Client: The target is bacterial thioredoxin: MSDKIANLTNDTFKSTISSATPTLVDFWAPWCGPCKAIAPILEELATELDGKVKITKVNVDDNDAISAEYGIRAIPTMLLFKGGQLVEQFVGMQPKASLKEKLLAKI

The starting design is an 89-residue minibinder: MEEVVFKEPDVEVKKKGDELLIVFTKGVFVTKMEIDDNYIDIFYKKNGEKKIVRLDKRKDLGMTKLEAGGMSPDPNNPDILIILFRRLQ

Backbone model:
């Protein structure tokens, strides 16, 4: 488990996304092949964007209430929050350069 | 060419070459999936009710070495949820 990417649960989700630091939330599942393929990209971005964007994960198998609240019907899906408000959505596989550019444009 | 290999009121499984498409009816929200050597168990909600479907890899699907490709709405019918599996070599 990376110490740079927090695994959010029902208890920690709301407070985390309410932070002044923009927060990217990756909705994933252990069975999802494409979700696993994105993981190394997110590890790199967590390092490169440290202090600018907080990168986190929600395992949908363990946290279906969060997934239901945000209508997550596809995985992988990433949501970007600023101050508790949803400001961007990324559905499906994302190339690193594209994801980084879009995240930087929103901060 | 698709072949229906499993059918229940909320879910239909279609076999297309090396792919299996698990196709859910309108209103299904998948909450969890568990996969082992023998079964694929899919936990879901429909109309607020919690339900489970168990797919027997040998009896129902005729394929045991499978990899899940992801989950998404059908682009041609967004009310329909699809989970893709691919046969491993």
């Amino acid at each position: 488990m990376s110490d740079k990417i927090a695994n959010l649960t029902n208890d920690t989700f709301k407070s985390t996304i309410s932070s002044a630091t923009p927060t990217l939330v990756d909705f994933w599942a252990p069975w999802c092949g494409p979700c696993k393929a994105i993981a190394p990209i997110l590890e790199e971005l967590a390092t490169e964007l440290d202090g600018k964007v907080k990168i986190t994960k929600v395992n949908v198998d363990d946290n279906d209430a969060i997934s239901a609240e945000y209508g997550i019907r596809a995985i992988p899906t990433m949501l970007l929050f600023k101050g508790g408000q949803l400001v961007e959505q990324f559905v499906g596989m994302q190339p690193k350069a594209s994801l980084k550019e879009k995240l930087l444009a929103k901060i | 060419m698709e072949e229906v290999v499993f059918k229940e009121p909320d879910v239909e499984v279609k076999k297309k070459g090396d792919e299996l498409l698990i196709v859910f009816t309108k209103g299904v929200f998948v909450t969890k999936m568990e996969i082992d050597d023998n079964y694929i168990d899919i936990f879901y909600k429909k109309n607020g009710e919690k339900k489970i479907v168990r797919l027997d890899k040998r009896k129902d699907l005729g394929m045991t070495k499978l990899e899940a490709g992801g989950m998404s709405p059908d682009p041609n019918n967004p009310d329909i949820l699809i989970i893709l599996f691919r046969r491993l070599q």

Where do they meet?

Consultant: One binder strand lies against target Trp31, Asp61 and the helix bearing Asp64. Another forms backbone hydrogen bonds with target Gly33 and Ile75, while nearby binder residues meet target Arg73. All structures and outcomes here are computed predictions, untested by experiment.

Client: The first round is A68G/P73L. Binder Ala68 touches target Trp31 and bonds to Gly33's backbone; binder Pro73 rests on target Arg73. Where is it predicted to land relative to the start?

Consultant: Far below, with no reliable pose to explain why. The start remains the reference, the best design so far, on which substitutions are made.

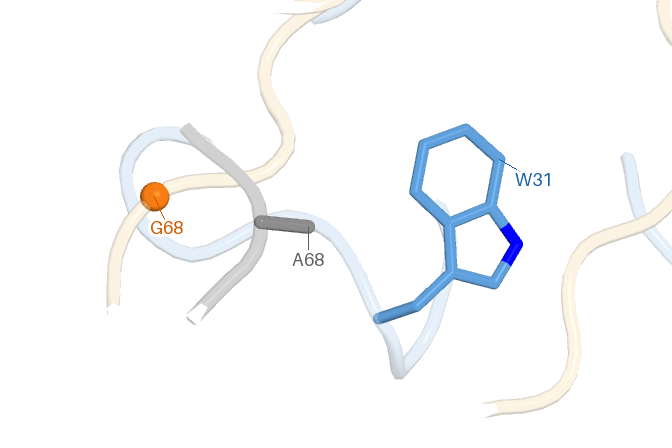
A68G beside target Trp31, with the old side chain gray, the new orange and target residues blue. The close-ups each come from a single predicted structure, whose polar contacts are dashed; the text goes by what most predictions agree on, which may be fewer bonds.

Client: F29Y/A68L changes binder Ala68 again, plus Phe29, which contacts the target's Ser67 and Ala68. Might it bind more poorly?

Consultant: Yes, far poorer binding is expected. No dependable pose emerges; either larger side chain might crowd the interface.

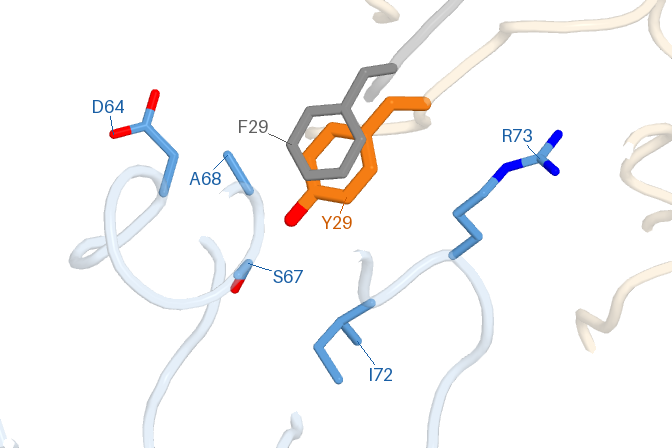
F29Y with target Asp64, Ser67 and Ala68.

Client: In M33H/M71I, binder Met33 touches target Trp31 and bonds through its backbone to Asp61; binder Met71 lies against target Ile75, their backbones paired. Is this a predicted improvement?

Consultant: No, a large regression. Placement is uncertain, and neither substitution can be singled out.

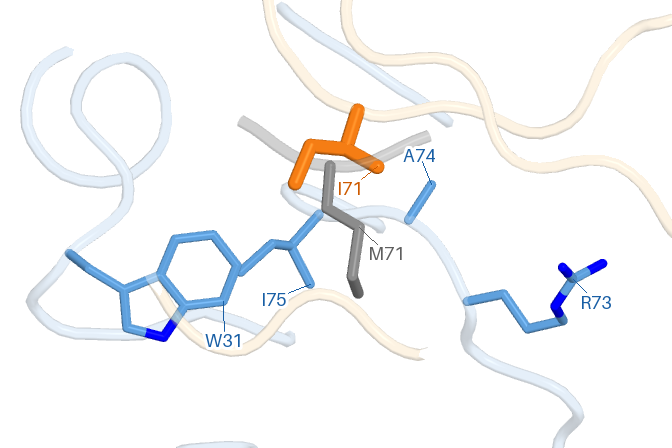
M71I among target Trp31, Arg73, Ala74 and Ile75.

Client: A68M/P73I revisits the residues against target Trp31 and Arg73. Where should it land?

Consultant: Far below the reference, without a convincing pose. Bulk at binder position 68 or losing the rigid proline could be responsible.

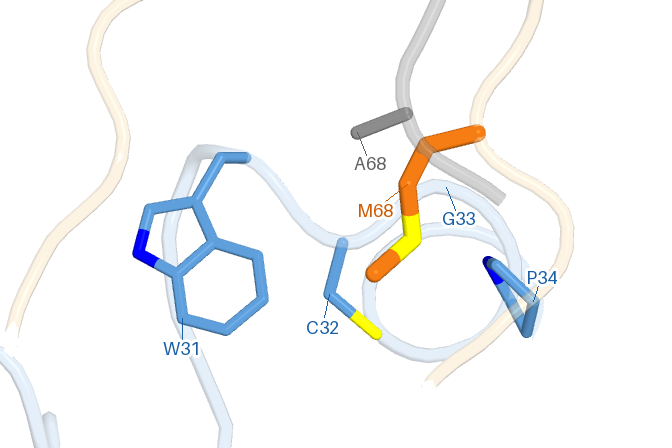
A68M near target Trp31, Cys32, Gly33 and Pro34.

Client: M33V/G69Q replaces the methionine on target Trp31 and a glycine grazing target Pro34. Should we expect weaker binding?

Consultant: No, it should bind better, and it becomes the reference. Binder Val33 keeps the contacts with target Trp31 and Asp61, and binder Gln69 still only grazes the proline. Both newcomers generally suit strands and may steady the backbone, though their effects are inseparable.

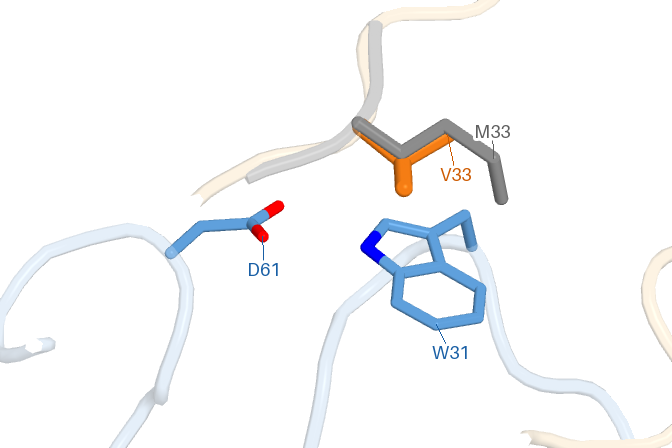
M33V beside target Trp31 and Asp61.

Client: E67T/A68Y alters binder Glu67, which rests on target Gly33, and the alanine against target Trp31. Does predicted binding improve?

Consultant: No, it falls sharply, and no trustworthy pose remains. Tyrosine may not fit where the backbones approach so closely.

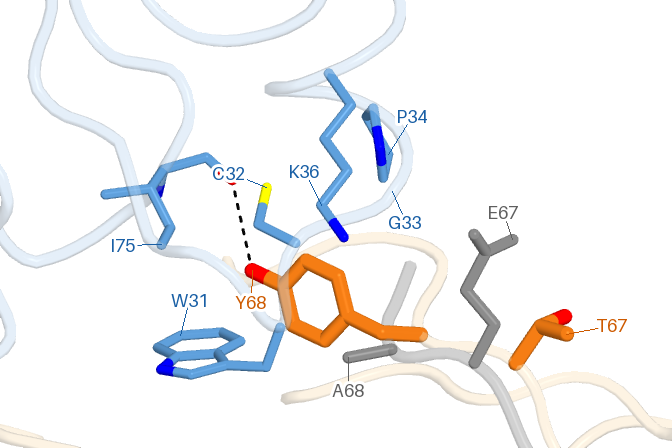
A68Y and E67T near target Trp31, Gly33, Pro34 and Lys36.

Client: E67I/A68L changes the same pair beside target Gly33 and Trp31. Where does the prediction put it?

Consultant: Far below the reference, again with no clear placement. Every variant enlarging binder Ala68 has fared badly, suggesting limited room, although each carries a second substitution.

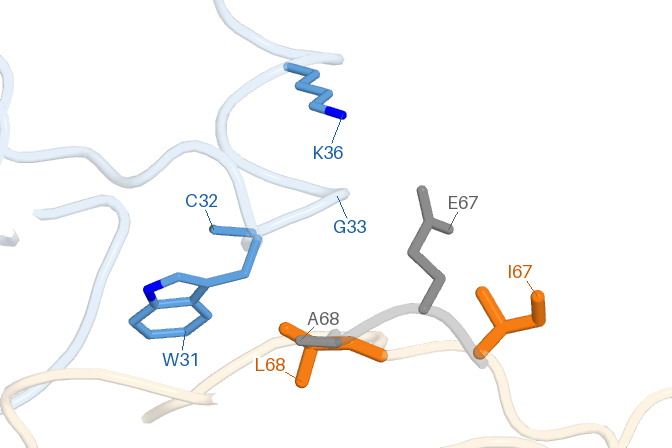
A68L and E67I near target Trp31, Cys32, Gly33 and Lys36.

Client: L20I/T25K changes binder Leu20, in a strand, and Thr25, in a loop. Neither consistently touches the target. Might binding suffer?

Consultant: No, it is predicted to improve, making this the reference. Neither new residue has a steady target contact, so contacts don't explain the gain.

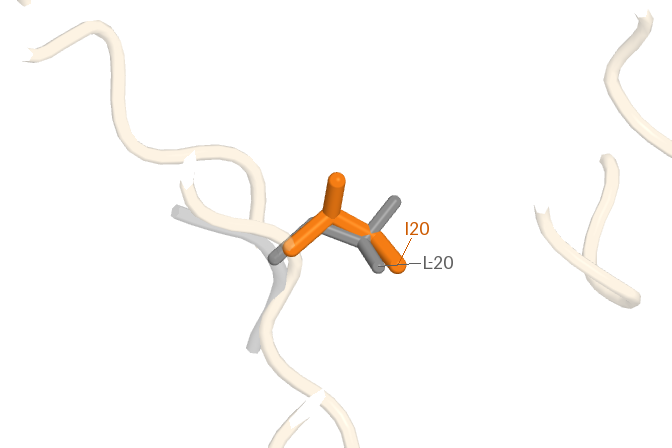
L20I, with no target residue close enough to draw.

Client: With T31W/S72M, binder Thr31 starts against target Asp64, and binder Ser72 brushes target Arg73 and Ala74. Is an improvement expected?

Consultant: No, a large regression. The new tryptophan still meets target Asp64, while the methionine reaches target Val91. A bulky ring may suit that acidic surface poorly, or the methionine may disturb its strand's fit.

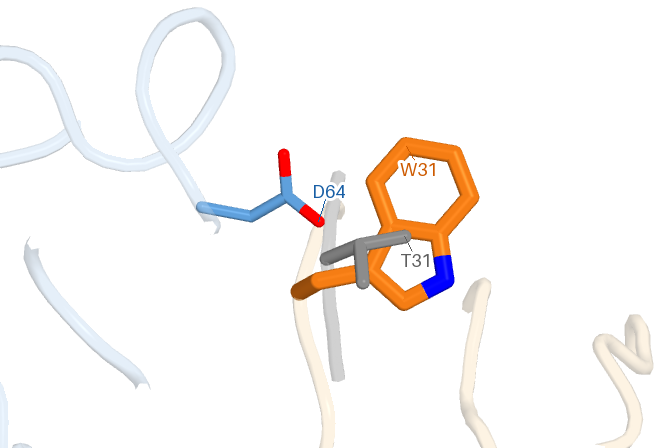
T31W against target Asp64.

Client: F29M/K32A replaces the ring on target Ser67 and Ala68, and the lysine on target Asp61. Where is it expected to rank?

Consultant: Far below the reference. Binder Met29 meets target Asp64 and Ala68. Binder Ala32 still touches target Asp61, but binder Val33 loses its backbone bond there. Losing that bond, the ring or the positive charge could each matter.

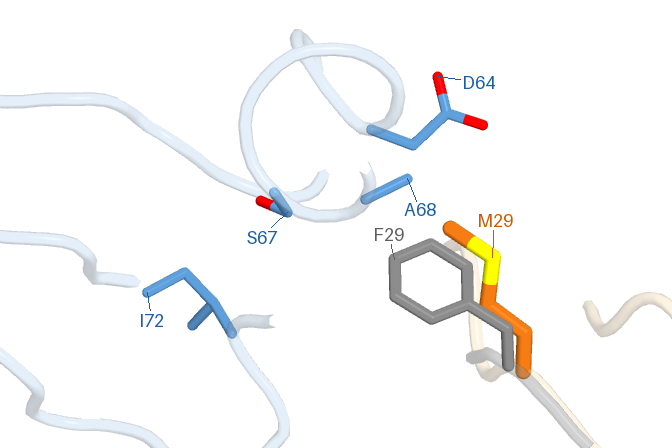
F29M with target Asp64, Ser67, Ala68 and Ile72.

Client: In M71I/P78I, binder Met71 and Pro78 make backbone hydrogen bonds to target Ile75 and Arg73, respectively. Is poorer binding predicted?

Consultant: Yes. Both bonds survive, and binder Ile71 nestles against target Trp31, Ala74 and Ile75, but binder Pro73 loses contact with target Arg73. The added packing may come at the expense of the neighboring fit.

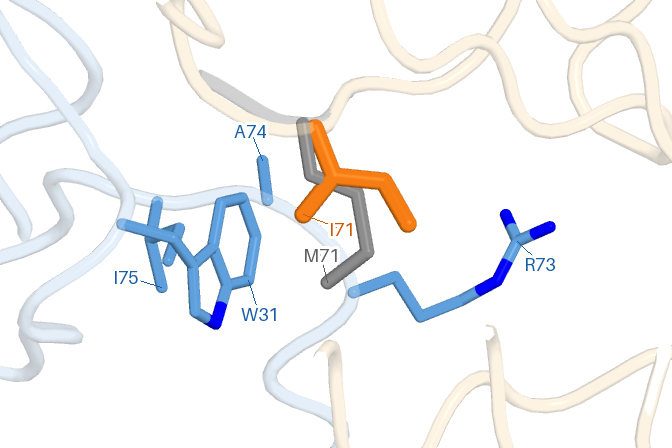
M71I with target Trp31, Arg73, Ala74 and Ile75.

Client: A68G/S72T changes the alanine contacting target Trp31 and Gly33, and the serine skimming target Arg73 and Ala74. Does modelled binding improve?

Consultant: Yes, and this becomes the reference. Binder Gly68 bonds to the backbones of both target Trp31 and Gly33, binder Ile35 gains contact with that tryptophan, and binder Thr72 remains peripheral. Removing the methyl group may allow a closer approach. A68G also appears in the first round's loss, so its partner substitution or the intervening changes probably matter.

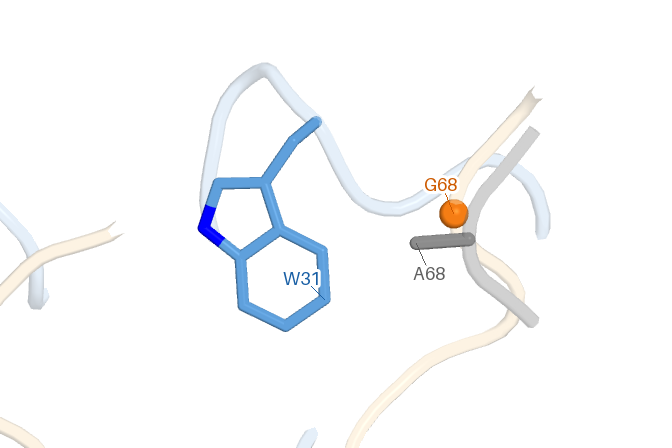
A68G next to target Trp31.

Client: V33H/Q69M replaces the valine contacting target Trp31 and Asp61, and the glutamine grazing target Pro34. Where should it fall?

Consultant: Far below the reference. Binder His33 adds hydrogen bonds to target Trp31 and Asp61, and binder Met69 settles against target Pro34, so contacts don't explain the loss. Burying a polar ring might cost more than its bonds repay.

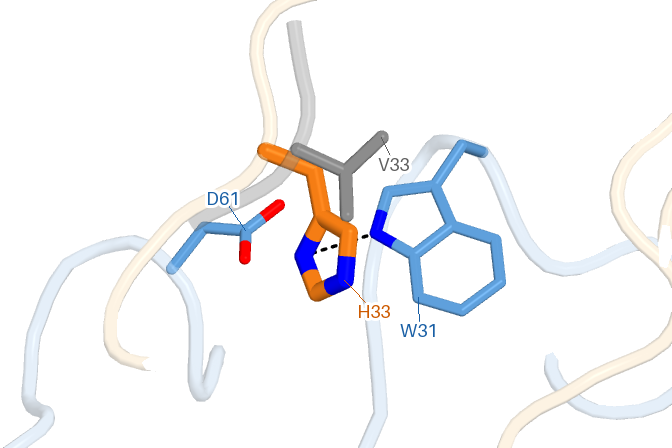
V33H beside target Trp31 and Asp61.

Client: In G70A/P78L, binder Gly70 lightly touches target Trp31, Cys32 and Ile75, and binder Pro78 bonds to target Arg73. Might binding weaken?

Consultant: Yes, far weaker binding is predicted. Binder Leu78 keeps the backbone bond, while binder Ala70 brushes only target Trp31 and Ile75. These small changes explain little; crowding or a looser loop is possible.

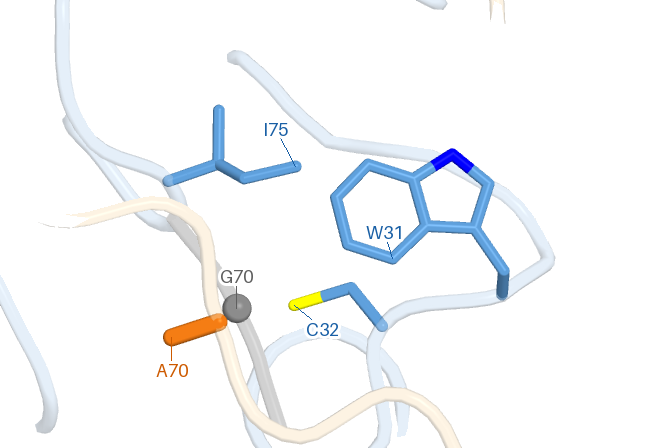
G70A near target Trp31, Cys32 and Ile75.

Client: V33Y/Q69M returns to the valine on target Trp31 and Asp61 and the glutamine near target Pro34. Is that a computed improvement?

Consultant: No, a large regression, with no reliable pose. A ring may fit poorly at binder position 33, though Q69M is shared with the V33H variant and could contribute to both losses.

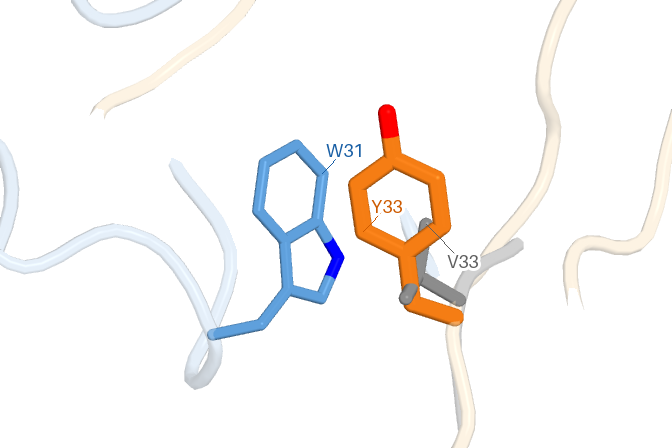
V33Y beside target Trp31.

Client: E67H/I80E changes the glutamate against target Gly33 and a loop isoleucine just reaching target Arg73. Where is it predicted to land?

Consultant: On par, so the reference stays. Binder His67 and Glu80 only skim those respective partners. No salt bridge appears, perhaps explaining why placing an acid near the arginine brings no net gain.

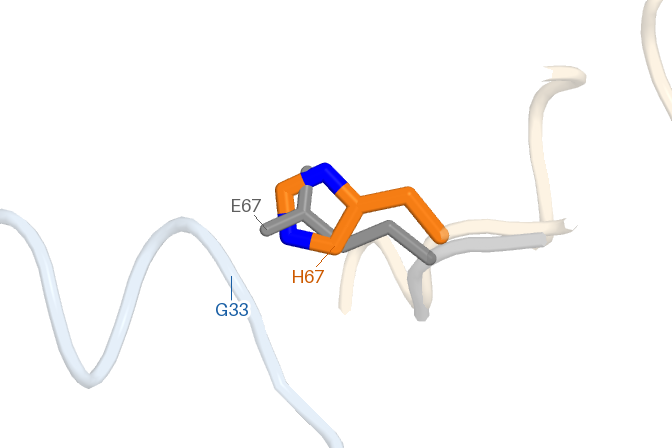
E67H near target Gly33.

Client: M71L/P78E replaces the residues whose backbones bond to target Ile75 and Arg73. Should binding be poorer?

Consultant: Yes, poorer binding is expected. Both bonds persist, and binder Leu71 rests on target Arg73. Proline may help shape the loop, or unbranched methionine may fit better; the pair leaves that unresolved.

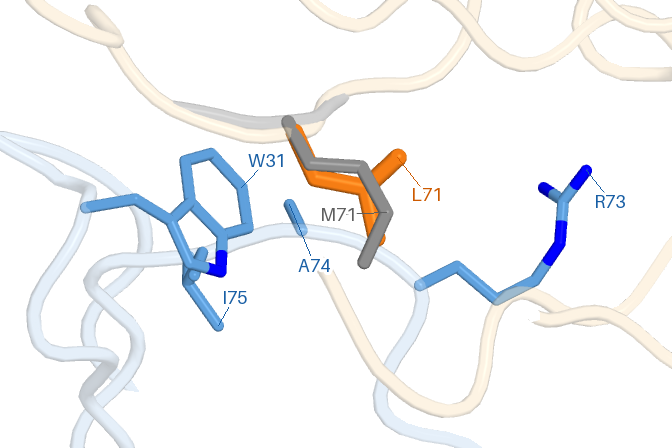
M71L among target Trp31, Arg73, Ala74 and Ile75.

Client: Which design is best overall?

Consultant: The one carrying L20I/T25K/M33V/A68G/G69Q/S72T, predicted to bind far better than the start: MEEVVFKEPDVEVKKKGDEILIVFKKGVFVTKVEIDDNYIDIFYKKNGEKKIVRLDKRKDLGMTKLEGQGMTPDPNNPDILIILFRRLQ

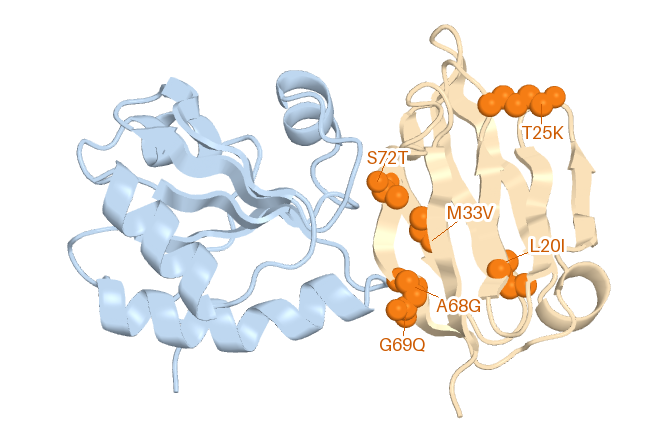
The final complex, with the target pale blue, the binder pale orange and side chains differing from the start as orange spheres.

Client: What does this target want from a binder?

Consultant: The predictions favor close backbone pairing, from binder Gly68 to target Trp31 and Gly33, and from binder Met71 to target Ile75. They also favor aliphatic side chains around target Trp31, supplied by binder Val33, Ile35 and Ile83.

On the acidic patch, binder Lys32 and the Val33 backbone meet target Asp61, while binder Thr31 touches target Asp64 and binder Lys45 forms a salt bridge with it. Binder Phe29 lays a ring against the adjoining helix, and binder Pro73, Pro78 and Leu81 hold target Arg73.

The predictions disfavor variants with bulk at binder position 68, rings at 31 or 33, branching at 71, or replacements for Phe29, Lys32, Gly70 and those prolines. Because substitutions come in pairs, each preference is an inference. Extra contacts alone do not ensure better predicted binding.